Q: What surface does this nanobody cover on its target, a Pseudoalteromonas DUF7668 domain-containing protein?

The target sequence: MKEKVSVVKDEYHQQKIPSIWRKTFEQIIESFVNQDYNLNEAIDSVGSISDSLASYIKENIEEFDETLVSLPQETWDTSVCQWMESYWEVLIDLYTLESGLCDLVLSIRVYERSESYYFEVQSLHIP

The starting nanobody: QVQLQESGGGLVQAGGSLTLSCAVSGLTFSNAVVGWFRQAPGKEREFVAAINLYIGFKYYTDSVKGRFTISRDNAKNTVFLQMNSLKPEDTAVYYCAAAIIRRWYLPNLEEEYDYWGQGTQVTVSS

The predicted pose of the binder on its target:
């Protein structure tokens, strides 16, 4: 919140989550909090989630058996990304009401497209 | 018990290439990091590169950027250090080391690593 984090293409170091991506990740998690695992309510610049991936995400959240909550500001202190030559690999730390920071992680790939970004959910699971 | 075994060291001419391997046993991959360190004669052991075994995030010291590549093959429980464009100043004993870390942090200080291999000698002749 205090410091703006820029987008960086550095394959040699992991980076904090760029500030301009954070709203998109918050929106993705809000959809999952509302049990919209397919992202049926579209989120700008975010790819749809296949039925098989949506079922996998649902199963992992339900088996964790805690209440997933909106991303708090604390997640930006521990969540990371790194440039992988043609995309960023991103891991977002998740929170539940019961545990706070929990073992579930949101995995996303981010692609650069014509002065904008495209977000693709890869998984939500315990690593 | 975590065990680390380096291999692949040897003598190579300047400008040449060499691949080091680190066989890893006894680690879970969710929060484990493997790093490479090196110690040249008469010098302190220094950090070279590290990789997170779960997602493959990497960190390199400045002097090896663009020349060295760290990678992993989790199916073989092995971490690799590909060293290209080798220089005489790369001559050292290379150690792999492992840490169990909180979240995704990649440690770059030797005191942050709990498990160590025996080292493998790399000699770069001019």
């Amino acid at each position: 919140m205090k410091e703006k984090v820029s987008v960086v293409k550095d394959e040699y170091h992991q980076q904090k989550i760029p500030s301009i991506w954070r709203k998109t990740f918050e929106q993705i998690i809000e959809s999952f909090v509302n049990q919209d695992y397919n992202l049926n309510e579209a989120i700008d610049s975010v790819g749809s989630i296949s039925d098989s991936l949506a079922s996998y995400i649902k199963e992992n959240i339900e088996e964790f058996d805690e209440t997933l909550v909106s991303l708090p500001q604390e997640t930006w202190d521990t969540s990371v990304c790194q440039w992988m030559e043609s995309y960023w690999e991103v891991l977002i730390d998740l929170y539940t009401l019961e545990s706070g920071l929990c073992d579930l992680v949101l995995s996303i790939r981010v692609y650069e497209r014509s002065e904008s970004y495209y977000f693709e959910v890869q998984s939500l699971h315990i690593p | 018990q975590v065990q680390l075994q380096e291999s692949g060291g040897g003598l190579v001419q300047a400008g040449g290439s060499l691949t080091l391997s680190c066989a890893v046993s006894g680690l879970t991959f969710s929060n484990a990091v493997v790093g490479w360190f090196r110690q040249a004669p008469g010098k302190e052991r220094e950090f070279v590169a590290a990789i997170n075994l779960y997602i493959g995030f990497k960190y390199y010291t400045d002097s090896v950027k663009g020349r060295f590549t760290i990678s992993r093959d989790n199916a073989k429980n092995t971490v690799f250090l590909q060293m290209n464009s080798l220089k005489p100043e790369d001559t050292a004993v290379y150690y792999c080391a492992a840490a169990i870390i909180r979240r995704w942090y990649l440690p770059n200080l030797e005191e942050e690593y709990d498990y160590w291999g025996q080292g493998t000698q790399v000699t770069v002749s001019s």

A: It covers strands bearing the target's Val80, Leu91, Asp93 and His125, and a loop from Tyr12 to Gln14. The binder's Tyr54, Ile55 and Phe57 in CDR2 and Trp104 in CDR3 all meet target Leu91. Numbering is sequential along each chain. All structures and binding outcomes here are computed, not measured.

Q: Each trial alters the baseline, the best binder so far. What does K58S+W104Q+L106F do?

A: It is predicted to be strongly deleterious. No reliable pose emerges, so the cause is unclear. Binder Trp104 covers target Val80, Leu91, Val105 and Pro127, and the smaller, polar glutamine may replace it poorly.

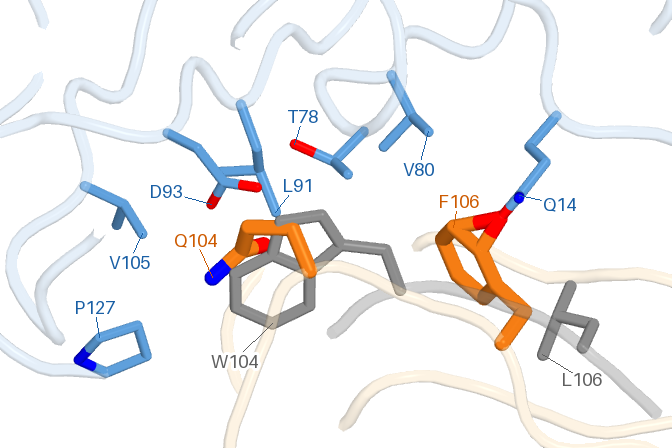
W104Q+L106F near target Gln14, Val80 and Leu91, with old side chains gray, new ones orange and target residues blue. Throughout, dashed lines are the polar contacts of just the one model drawn; the text counts only contacts that most of the models share.

Q: And Y54D+I55V+Y105R?

A: The set is predicted to be beneficial and becomes the baseline. Binder Asp54 gives up tyrosine's packing on target Leu91 and His125, but still hydrogen-bonds to His125 and touches Pro127. Binder Val55 retains target Glu89 and Leu91, while position 105 still only grazes Gln14. The contacts do not explain the gain.

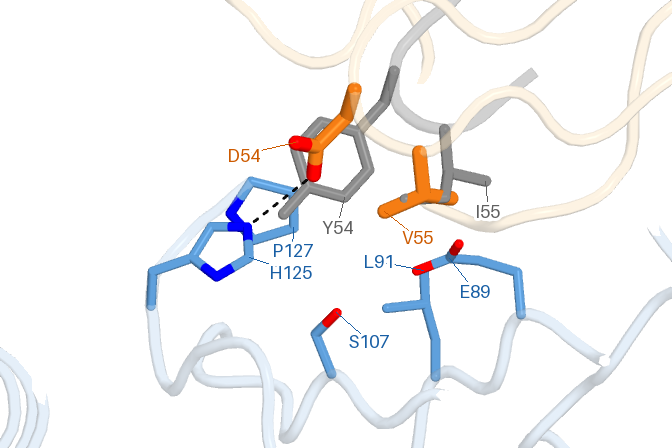
Y54D+I55V beside target Glu89, Leu91, His125 and Pro127.

Q: How does L53G+Y59R fare?

A: The prediction is neutral, so the baseline stands. Binder position 53 makes no lasting contact either way. Arg59 trades tyrosine's packing on target His13 for a glancing touch on Tyr12, suggesting that ring is dispensable.

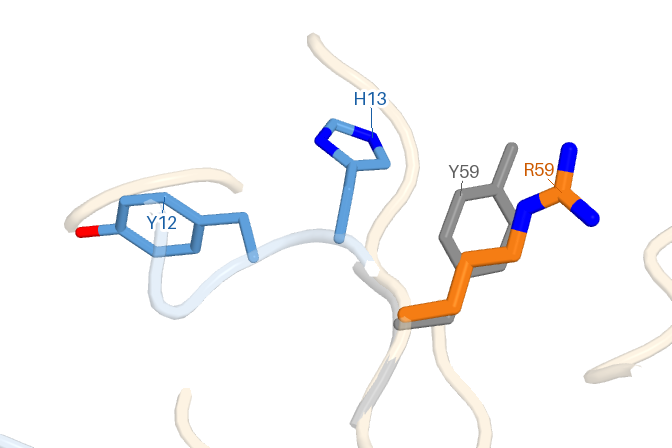
Y59R beside target Tyr12 and His13.

Q: What about V55N+Y59L+W104H?

A: This trial is predicted to be strongly beneficial, and all three substitutions carry forward. Binder His104 keeps the backbone hydrogen bond to target Gln14, the bond to Asp93 and the packing on Val80, Leu91 and Val105, leaving Pro127 but packing on Asp93. Binder Leu59 still meets target His13, Asn55 makes only light contacts, and Asp54 loses its bond to target His125. A smaller residue may fit better at 104, though its effect is not isolated.

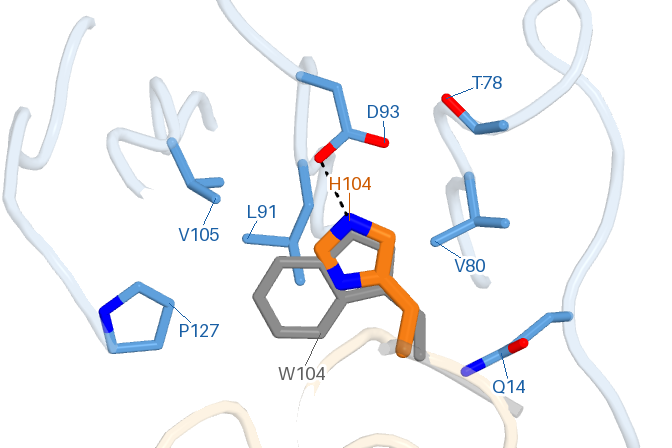
W104H among target Gln14, Val80, Leu91, Asp93 and Val105.

Q: What happens with N55V+H104L?

A: It is predicted to be beneficial, giving a new baseline. Binder Val55 restores packing on target Glu89 and Leu91. Binder Leu104 cannot hydrogen-bond to target Asp93, but packs against it, Leu91 and Val105 and keeps the backbone bond to Gln14. Binder Asp54 regains target His125, and Arg105 meets target Val80. Better nonpolar packing may outweigh the lost polar links, including binder Arg103's salt bridge to Asp93.

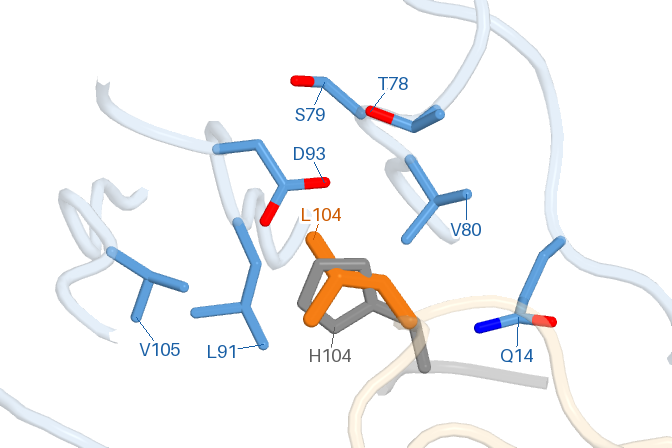
H104L among target Val80, Leu91, Asp93 and Val105.

Q: And D54Q+L104V+R105Q?

A: Together they are predicted to be strongly deleterious. Binder Gln54 keeps the bond to target His125 but leaves Pro127. The shorter Val104 meets target Val80 and Leu91 but misses Asp93 and Val105, and Gln105 only brushes the surface. Thinner packing is a plausible cause.

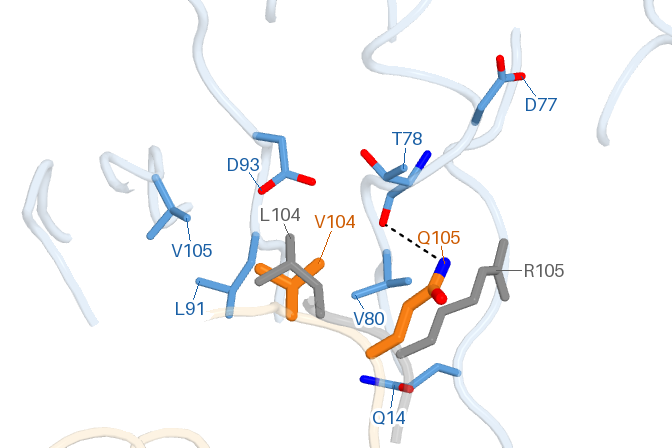
L104V+R105Q near target Gln14, Val80, Leu91 and Asp93.

Q: What does F57N+L59I+L106N do?

A: A strongly deleterious effect is predicted, with no dependable pose. In the baseline, binder Phe57 spans target Gln14, Val80, Cys81, Gln82, Met84, Glu89 and Leu91. A small amide is unlikely to fill that space, although the other substitutions may contribute.

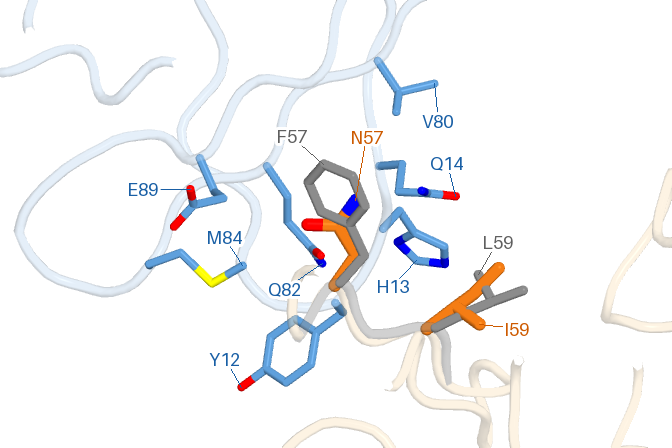
F57N+L59I laid onto the baseline pose, near target His13, Val80, Gln82 and Met84.

Q: How about V55R+L106Q?

A: The pair is predicted to be strongly deleterious. Binder Arg55 touches target Glu89 without forming a salt bridge and loses Leu91, while Gln106 lets go of target Gln14. Binder Leu104 also loses its hold on target Gln14, Leu91 and Asp93, suggesting the disturbance spreads.

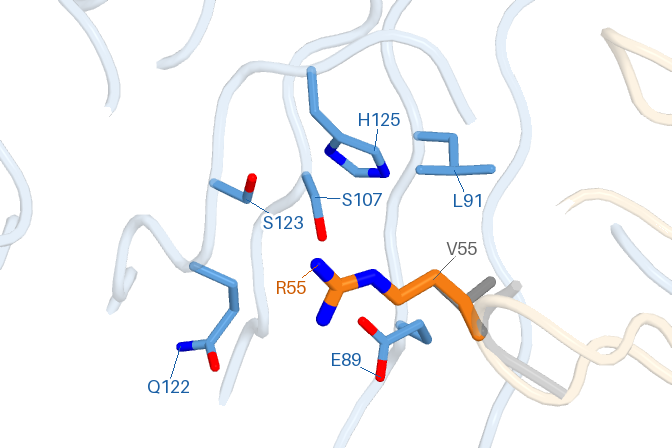
V55R near target Glu89, Leu91 and His125.

Q: And V55A+R105M?

A: These are predicted to be neutral and are not kept. Binder Ala55 retains target Leu91 but loses Glu89. Met105 packs on target Gln14 and Val80 and removes a positive charge near Lys16. Either both are tolerated or their effects cancel.

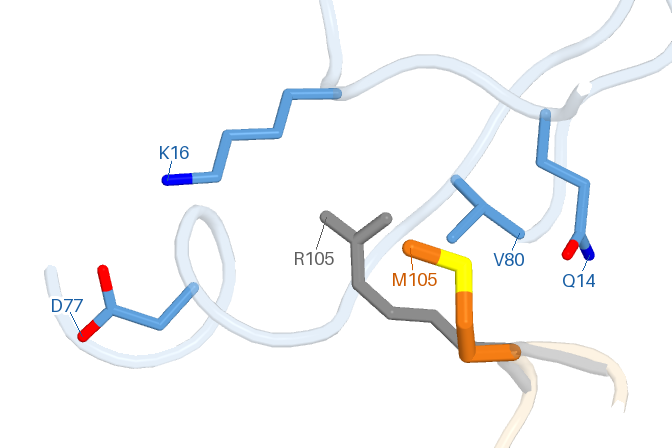
R105M near target Gln14, Lys16 and Val80.

Q: What comes of F57M+L59F+L104M?

A: The combination is predicted to be strongly deleterious. Binder Met57 keeps most of the ring's contacts but loses target Met84, and Phe59 shifts from target His13 to Gln14. Met104 leaves target Leu91, Asp93 and Val105 for Gln14. All three remain hydrophobic, so shape probably matters too.

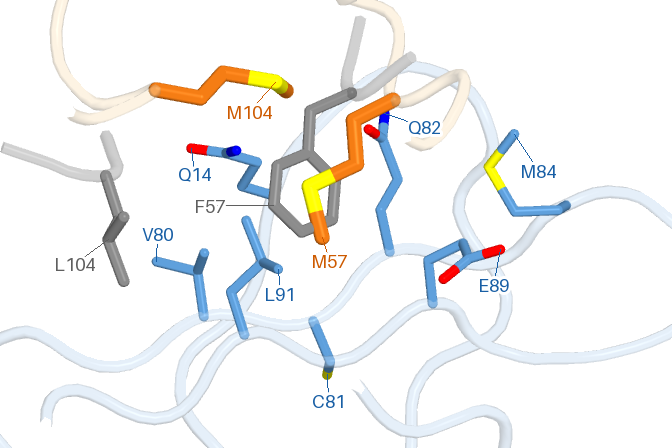
F57M+L104M near target Gln14, Val80, Met84 and Leu91.

Q: What about V55E+L104I?

A: They are predicted to be strongly deleterious. Binder Glu55 keeps valine's contacts but puts an acid beside target Glu89. Ile104, branching nearer the backbone than leucine, meets target Ser79, Val80 and Leu91 but loses Asp93 and Val105. Binder Asp54 also releases target His125 and Pro127. Charge, shape or both could be responsible.

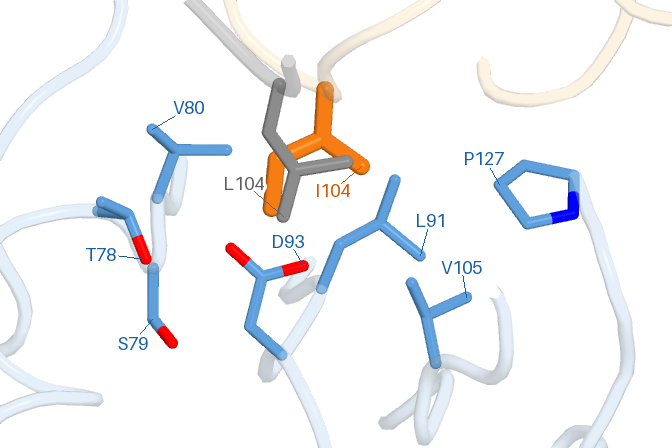
L104I near target Ser79, Val80, Leu91 and Asp93.

Q: How does L104D+R105F fare?

A: It is predicted to be deleterious. Binder Asp104 loses its packing and backbone bond, merely grazing target Gln14; a short acid probably suits nonpolar Leu91 and acidic Asp93 poorly. Binder Phe105 packs on target Gln14, Gln15 and Val80, and Arg103 pairs with Asp93, perhaps softening the loss.

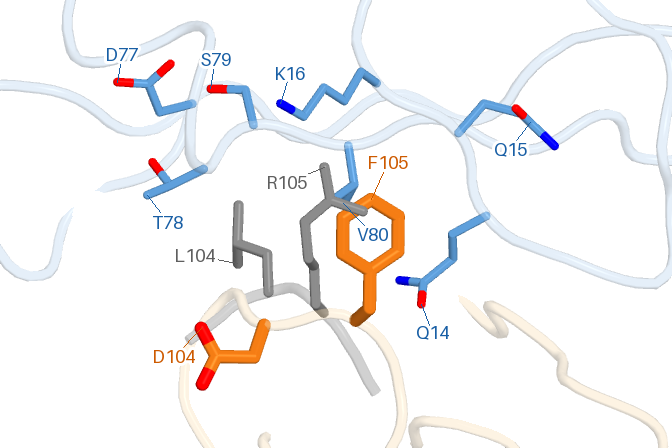
L104D+R105F near target Gln14, Gln15 and Val80.

Q: And S30R+L59V+L104V?

A: The predicted effect is strongly deleterious. Binder Arg30, in CDR1, only skims the target, and Val59 keeps target His13 while adding Gln14. Val104 reaches target Ser79, Val80, Leu91 and Asp93 but again misses Val105. Binder Arg102 loses its salt bridge to target Asp103. Either loss could matter.

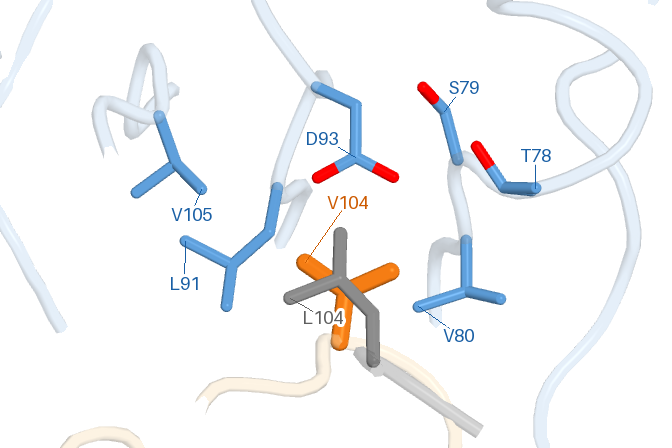
L104V near target Val80, Leu91, Asp93 and Val105.

Q: What does S30G+L104E do?

A: This pair is predicted to be strongly deleterious. Binder position 30 grazes target Pro127 either way. Glu104 keeps target Gln14 and Leu91 but loses Val105 and brings negative charge close to Asp93. Repulsion is a likely cause, even though binder Arg103 forms a salt bridge with Asp93.

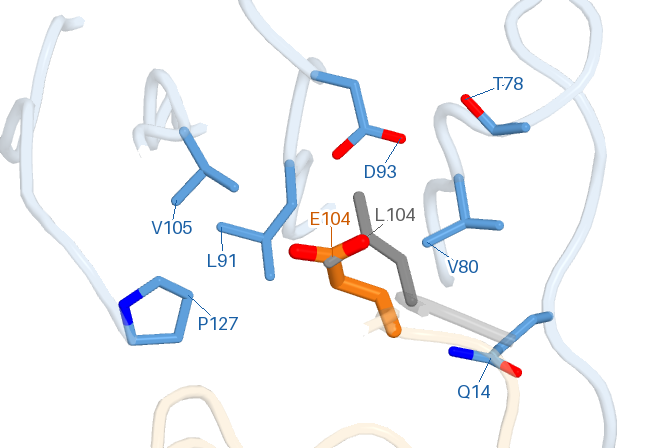
L104E near target Leu91, Asp93 and Val105.

Q: And D54R+K58A?

A: It is predicted to be strongly deleterious. Binder Arg54 still hydrogen-bonds to target His125, packing there instead of on Pro127, and Ala58 keeps the backbone bond to target Gln82. These small contact changes do not explain the drop.

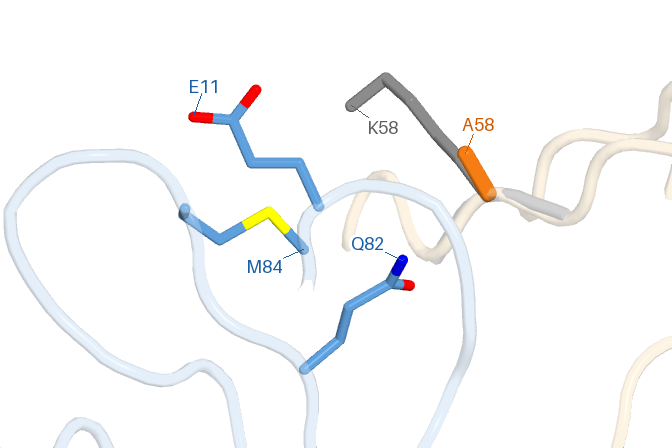
K58A near target Glu11, Gln82 and Met84.

Q: Which design comes out best?

A: The baseline established by N55V+H104L. It carries Y54D+I55V+Y59L+W104L+Y105R relative to the start, and is predicted to bind far better, with a confidently modelled interface.

Its sequence: QVQLQESGGGLVQAGGSLTLSCAVSGLTFSNAVVGWFRQAPGKEREFVAAINLDVGFKLYTDSVKGRFTISRDNAKNTVFLQMNSLKPEDTAVYYCAAAIIRRLRLPNLEEEYDYWGQGTQVTVSS

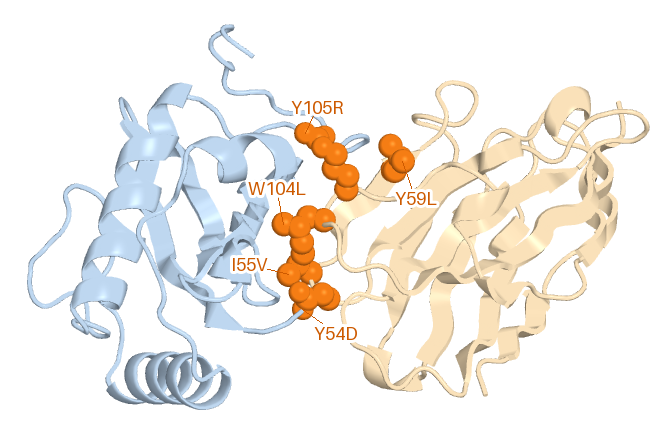
The final complex, with the target pale blue, the binder pale orange and side chains that differ from the start as orange spheres.

Q: What does this target want from a binder?

A: The predictions favor an aromatic ring at binder position 57, across target Val80 to Met84, and leucine at 104, reaching target Leu91, Asp93 and Val105. Around them, they favor a small nonpolar residue at 55, aspartate at 54 facing target His125, and leucine at 59 against target His13. Position 105 appears more forgiving.

Binder Arg102 pairs with target Asp93 and Asp103, while the backbones of binder Lys58, Tyr60, Leu104 and Leu106 hydrogen-bond to target Gln82, Tyr12 and Gln14.

The predictions disfavor acids, valine, isoleucine or methionine at 104, charges at 55, and replacing Phe57 or Lys58. Because substitutions come in groups, each of these preferences remains an inference.